A binder at this site on gas vesicle protein F1 from Halobacterium salinarum has to cover exposed aromatic and aliphatic side chains while accommodating the charged and polar groups among them. Burying nonpolar surface is generally favorable, but a polar group taken out of water needs a new partner.

Target sequence: MTENLYTYGIIEQEDLELDVEGVAGAEQVYTVDYKTLSAVVSDIDTTDPERTDEDVEAHNNVLQEVLKHEEERTVVPMSFGMAFKSARTLKGVLRGARRALRSTLNDIEGTVELGVKILGPGDDTVPREEIQENVTDQLADLSINETENDLFTDRLIINKSYLVDFEKRDAFDSAIDDVEAEYDELTIQYTGPWPPYNFVDIHIGAEQQQGGR

Starting design, an 85-residue minibinder: GNRERIARVRRLLERLMEAEDPAEVRRLFQQIFDTLALMPNPPPDSPGIDYHIAVSSLRALRASGLPREERARFIRENVLPYIPN

This is the structural model for those sequences.
């Protein structure tokens, strides 16, 4: 039995055990506690896991399951590949990052990330700026924060990530339905929920505790 | 689905590596960007396409105006590694 721990993310201290498919074929995900924090982990045979498409997908699927297991919770996602030799090593990393992790958990408390893309034909046949203004107006009061992602082609009219309180999820869903009904000639992609990847300032990873030392 | 879009991006990149006509090069860049735009925004480090990196590299490539051989090398080294098989 390996004692290496692959780490997915950080939550408020809580005992969780999930029977889900994890990184490197793990079949169970559980928590390791440090004071007011819990790290979401699974067993792994190495501290340097290979970054494969299958395992990156497993990493993100686990985080989505943790996000909604029994009730919605606040999740600080870690980057792929955070594996530690033991619970003691992991707790040492959490100790060193405790204030930053606590601050991040507080900043994103009770929120998820939702993604919205709106695509048009890429020419002047649609009123691009009017659509941008109208959609922004409909969504602005339903989120805490937003980030604009790159509009790298003329077809992209909207490409945003939104930080949304759990309490506003239904209202946000309804606003997206209204946008879809109003602009049935456009392609609208609505994704999530995700842990707030685009709204956390801290890089909790090897650079600071494992690889960068 | 997204698997078909990824395959289309790879085929368009191969054509972009070979294209000589400036008008064809511009059309291929447009088609690649339009196809990437249809893919969902994944979270960082997610599977599928690392399209943030691929998009950034492709924008730099388009602005560079590199001749065909240098464009092809750039694509092999800086774009294709970030496009799933």
């Amino acid at each position: 039995m390996t004692e290496n721990l692959y780490t997915y993310g950080i939550i408020e201290q809580e005992d969780l055990e999930l029977d889900v498919e994890g990184v490197a074929g793990a079949e169970q995900v559980y928590t390791v506690d440090y004071k007011t924090l819990s790290a979401v982990v699974s067993d792994i045979d190495t501290t340097d896991p290979e970054r494969t498409d299958e395992d990156v997908e497993a990493h993100n699927n686990v985080l989505q399951e943790v996000l909604k297991h029994e009730e919605e919770r606040t999740v600080v996602p870690m980057s792929f590949g955070m594996a530690f030799k033991s619970a003691r090593t992991l707790k040492g990393v959490l100790r060193g990052a405790r204030r930053a992790l606590r601050s991040t958990l507080n900043d994103i408390e009770g929120t998820v990330e939702l993604g919205v893309k709106i695509l048009g034909p890429g020419d002047d046949t649609v009123p691009r700026e009017e659509i941008q203004e109208n959609v922004t107006d409909q969504l602005a009061d339903l989120s805490i924060n937003e980030t604009e992602n790159d509009l790298f082609t003329d077809r992209l009219i909207i490409n945003k990530s939104y930080l949304v309180d759990f309490e506003k999820r239904d209202a946000f869903d309804s606003a997206i339905d209204d946008v879809e009904a109003e602009y049935d000639e456009l392609t609208i992609q609505y994704t999530g929920p995700w842990p707030p990847y685009n709204f956390v300032d801290i890089h909790i990873g090897a650079e600071q505790q494992q690889g960068g030392r | 689905g997204n698997r078909e879009r990824i395959a289309r991006v790879r085929r368009l990149l191969e054509r972009l590596m070979e294209a000589e006509d400036p008008a064809e090069v511009r059309r291929l860049f447009q088609q690649i960007f339009d196809t990437l735009a249809l893919m969902p925004n994944p979270p960082p480090d997610s599977p599928g396409i690392d399209y943030h990196i691929a998009v950034s590299s492709l924008r730099a490539l388009r602005a560079s105006g590199l001749p065909r051989e240098e464009r092809a090398r750039f694509i092999r080294e800086n774009v294709l590694p970030y496009i799933p098989n």

All structures and outcomes here are computed, so each verdict reflects a predicted interface rather than an assay.

## Variant 1

The prediction for L38N, M39Q and V55M together is a probable loss in affinity, and the starting design is retained. Originally, the backbones of binder L38 and M39, where helix 2 ends, hydrogen-bond to target Q189 and K117, while binder V55 rests against target F152. The variant cannot be placed reliably on the target, so its contacts offer no explanation.

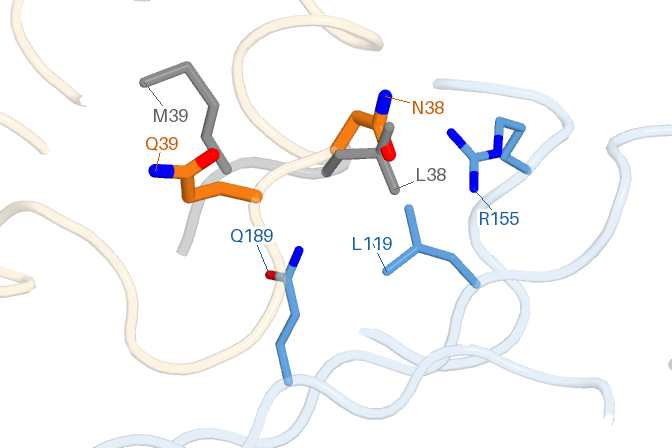
Binder substitutions L38N and M39Q near target L119, R155 and Q189, with old side chains gray, new ones orange and target residues blue. In every panel, a dashed line is a polar contact in that particular model; the text counts only contacts that most of the models share.

## Variant 2

After M39L, P47Y and V55F, the modelled interface is about as stable as before, and none is kept. Binder L39 preserves the backbone hydrogen bond to target K117, and binder F55 still meets target F152. Binder loop residue 47 moves from target E57 to V56. Positions 39 and 55 appear to tolerate other hydrophobic side chains.

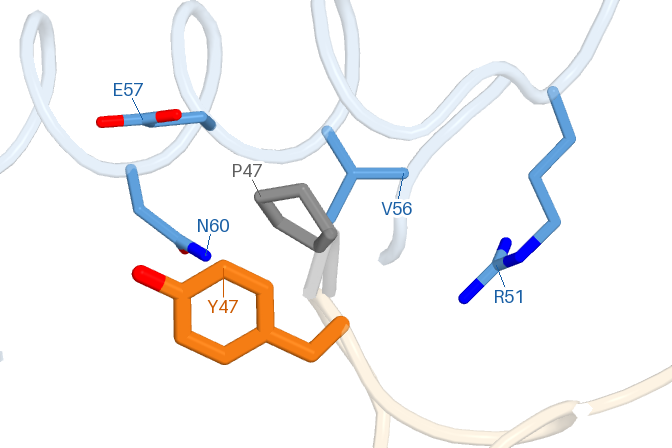
P47Y near target R51, V56, E57 and N60, with the old binder laid onto the new pose.

## Variant 3

D34W with P84R is predicted to bind neither more tightly nor more loosely, so the starting design stays. In helix 2, binder W34 gives up a hydrogen bond to target T153 and lies against L119 and R155. Binder loop residue R84 forms a salt bridge with target D53 but approaches the like charge of target R51. These gains and costs may cancel.

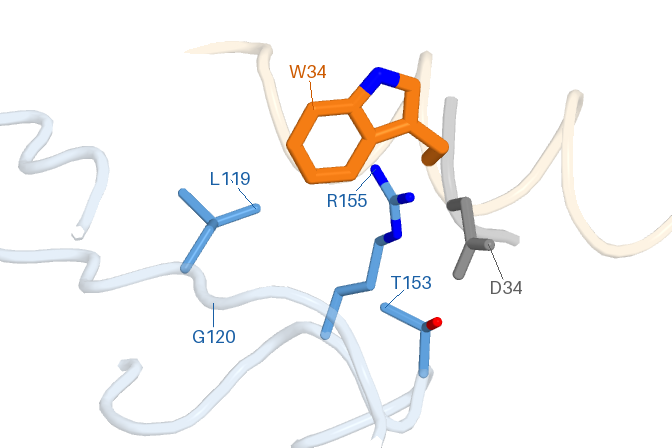
D34W beside target L119, T153 and R155.

## Variant 4

For L36F, A37L and P84N, the expected result is lower affinity, and the set is dropped. Beforehand, binder L36 and A37 in helix 2 both touch target F152, with A37 also contacting target L156 and K117; binder P84 only grazes target D53. The variant yields no dependable complex. Leucine may overfill the space around A37, although that substitution is not isolated.

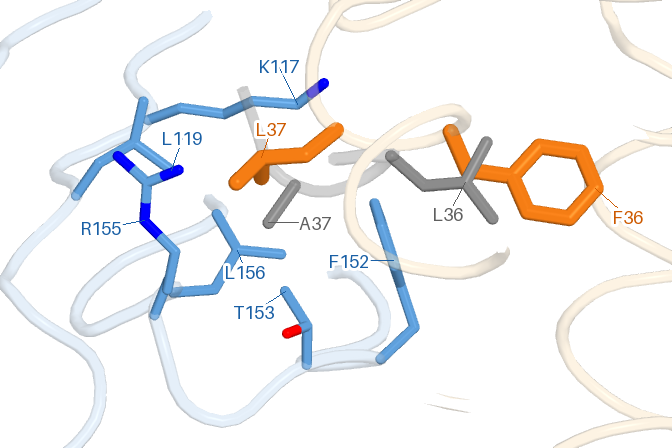
A37L and L36F among target K117, L119, F152 and L156.

## Variant 5

With A37N and R59K, the interface is predicted to be less stable, and neither is retained. Lysine keeps the charge with which binder R59 pairs with target D150, whereas asparagine puts a larger polar group where alanine met target F152 and L156. The new binding geometry is uncertain, but a second setback involving binder position 37 suggests that it needs a small residue.

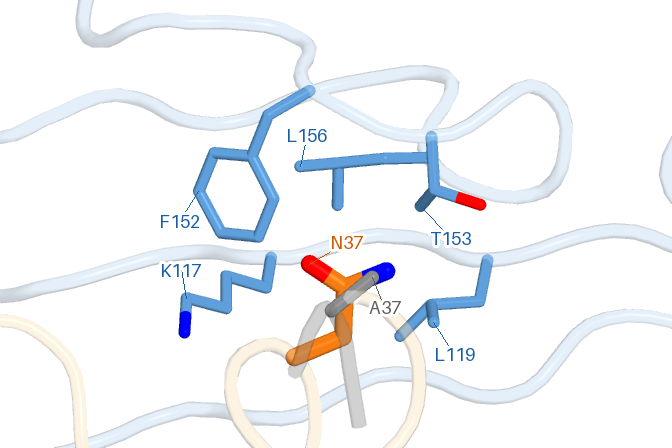
A37N among target K117, F152, T153 and L156.

## Variant 6

R59M alone makes a much tighter binder in the prediction and gives the best design so far. In helix 3, binder M59 loses the salt bridge to target D150 and instead packs against both D150 and F152. Binder R62 gains a hydrogen bond to the target F152 backbone. Flexible, nonpolar methionine plausibly suits the aromatic ring better, while an exposed salt bridge may have contributed little.

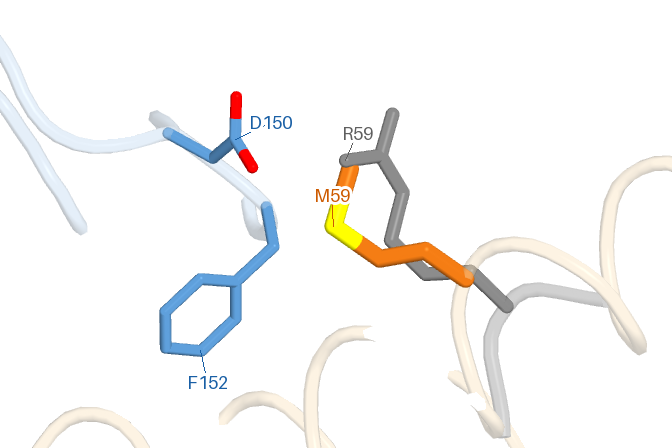
R59M beside target D150 and F152.

## Variant 7

D45K and G48N, added to the R59M design, make no real difference to predicted affinity and are not kept. Binder K45 leaves target R51 and F80 for Y197, sacrificing a salt bridge. Binder N48 rests on target V56, replacing glycine's backbone hydrogen bond to target D53. The loop seems to have alternative arrangements of similar worth.

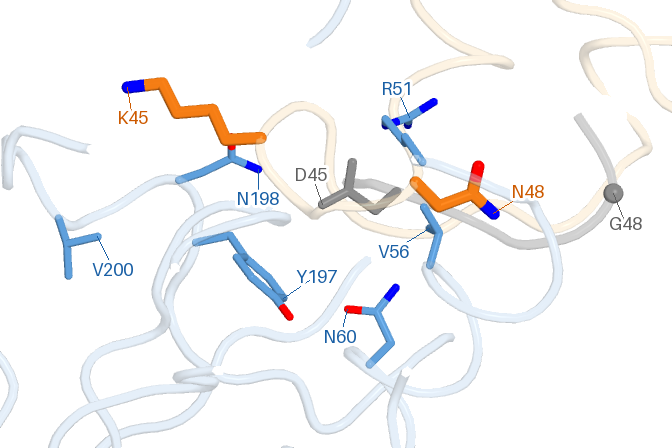
D45K and G48N near target R51, V56, N60 and Y197, with the old binder laid onto the new pose.

## Variant 8

After N41D, the modelled interface is far less stable, so asparagine stays. Binder loop residue N41 hydrogen-bonds to target K117 and N159. Aspartate forms a salt bridge with K117 and a backbone hydrogen bond to target T191, but the N159 bond disappears, as does the salt bridge between binder D45 and target R51. The new ion pair may not repay the cost of desolvating a carboxylate and rearranging the loop.

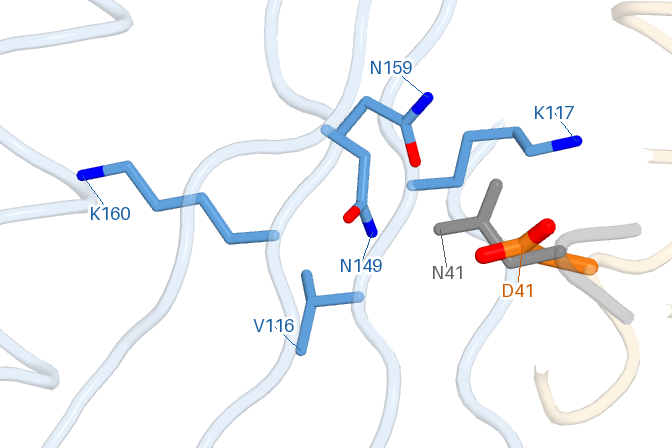
N41D near target K117, N149, N159 and K160.

## Variant 9

P44K with D45N is expected to bind slightly more tightly, and both are carried forward. Binder residue 44 trades packing on target Y197 for a backbone hydrogen bond to N198. Binder N45 leaves target R51 and F80, covers Y197 and also hydrogen-bonds to N198. Closer engagement of this target loop may explain the small gain, which belongs to the pair.

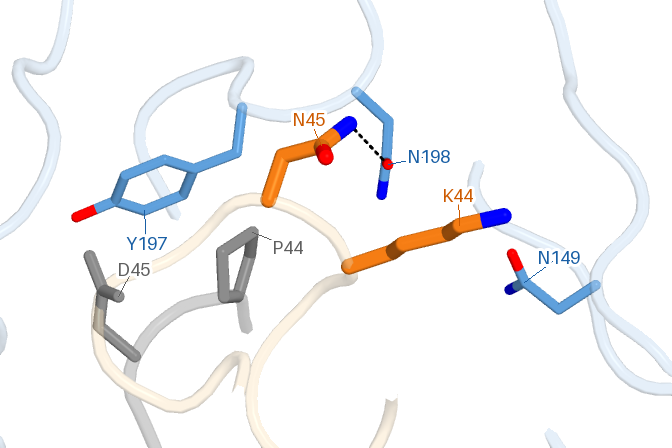
D45N and P44K near target N149, Y197 and N198, with the old binder laid onto the new pose.

## Variant 10

The computed verdict on F33L, L38E and N45K is a probable loss in affinity, and all are discarded. Binder L33 still touches target F152, and binder K45 stays with target Y197 and N198. Binder E38 keeps its backbone hydrogen bond but exchanges packing on target L119 for a salt bridge with R155. Lost hydrophobic contact at position 38 would fit both this result and variant 1, though neither isolates it.

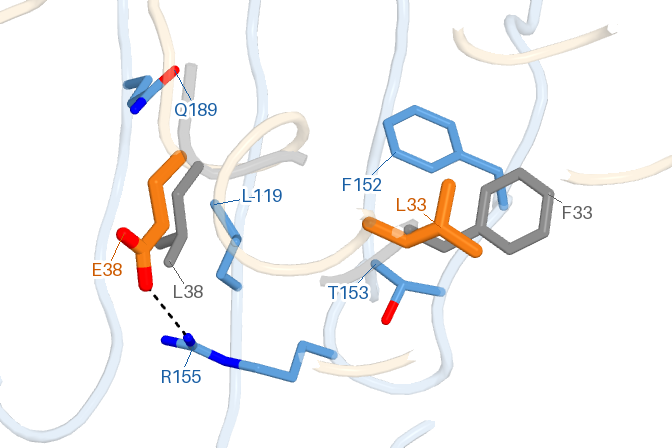
L38E and F33L near target L119, F152, R155 and Q189.

## Variant 11

With G48W, the predicted interface is about as stable as before, and glycine remains. Tryptophan reaches target V56, E57, N60 and W194 from a position that previously made little contact, but neighboring binder P47 loses target V56 and F80. The large ring may simply redistribute the loop's packing.

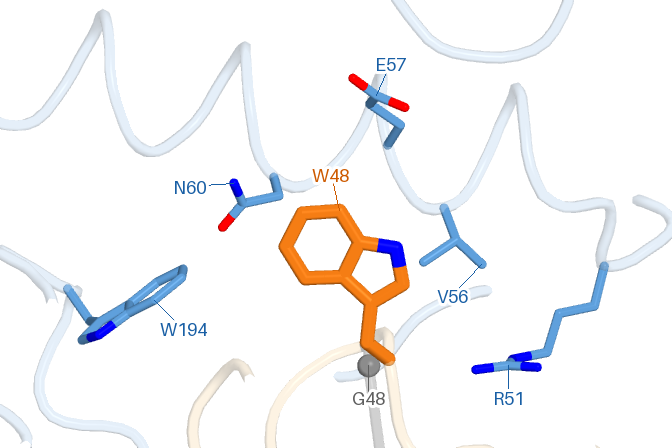
G48W among target V56, E57, N60 and W194.

## Variant 12

N41S, K44A and N45E leave predicted binding neither tighter nor looser than that of the best design so far, which stands. Binder S41 keeps the hydrogen bond to target K117, suggesting that another neutral polar residue can serve. Binder A44 and E45 give up their bonds to target N198; A44 settles on target Y197 and E45 pairs with target R51, resembling the earlier loop arrangement.

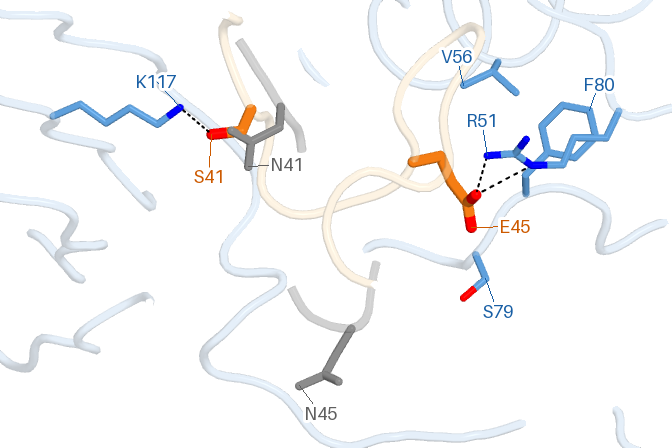
N45E and N41S near target R51, F80 and K117, with the old binder laid onto the new pose.

## Variant 13

For F33A, G48N and P84R, the prediction is a gain in affinity, and all three are kept. Binder A33 largely withdraws from target F152, binder N48 meets target V56, and binder R84 forms a salt bridge with target D53. Binder L38, P40 and Y51 gain contacts with target T187, Q189 and K117, respectively. A smaller residue 33 may let the binder settle against the target's strands. However, G48N and P84R were previously neutral only in other combinations, so the credit cannot be apportioned.

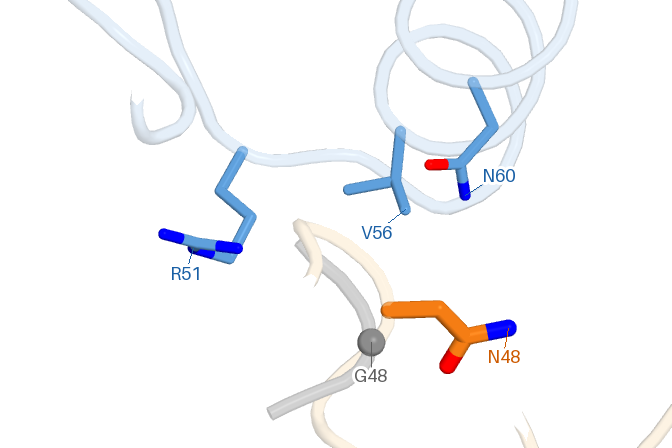
G48N beside target R51, V56 and N60.

## Variant 14

After D34Y and P43Y, the computed interface is far less stable, and both are rejected. Binder Y34 loses the hydrogen bond to target T153. Binder Y43 retains proline's partners, target E113, W194 and Y197, and adds N198, but binder L38 and P40 lose their packing on the target's strands. Because the similar D34W was tolerated in variant 3, replacing the compact, rigid proline is the likelier cause.

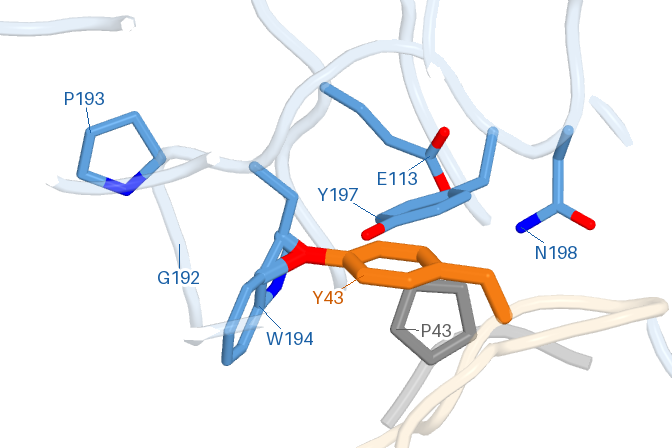
P43Y among target E113, W194, Y197 and N198.

## The final design and the target's preferences

Variant 13 is the best overall. It carries F33A, P44K, D45N, G48N, R59M and P84R, and its confidently predicted interface ranks far above that of the starting design.

Final sequence: GNRERIARVRRLLERLMEAEDPAEVRRLFQQIADTLALMPNPPKNSPNIDYHIAVSSLMALRASGLPREERARFIRENVLPYIRN

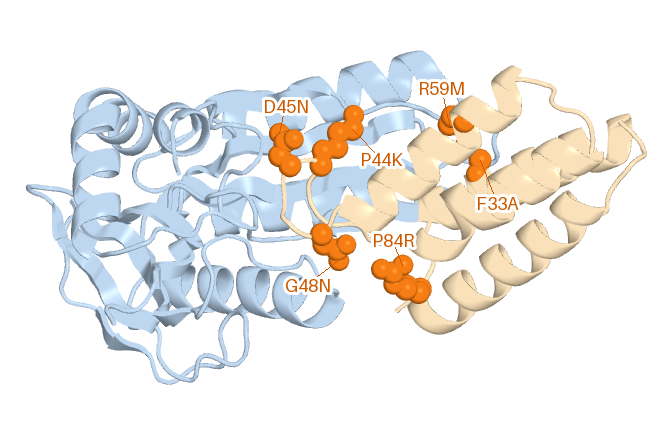
The whole final complex, with the target pale blue, the binder pale orange and side chains that differ from the start as orange spheres.

The predictions favor nonpolar cover around target F152, supplied by binder A37, V55 and M59, with methionine giving the clearest single improvement. Along the target's strands, they favor backbone hydrogen bonds from binder residues 37 to 39 to target K117 and Q189, leucine at 38 against target L119, and a neutral polar residue at 41. Binder P43 appears well suited to target W194 and Y197. Binder positions 44, 45 and 48 are more permissive, with a slight preference for K44 and N45 together, while A33, N48 and R84 are favored as a set.

The clearest thing to avoid is aspartate at binder position 41. Combined substitutions also argue, less directly, against larger residues at 37, polar residues at 38 and tyrosine at 43. An added salt bridge or aromatic contact does not by itself improve predicted binding here, particularly when neighboring contacts are lost in exchange.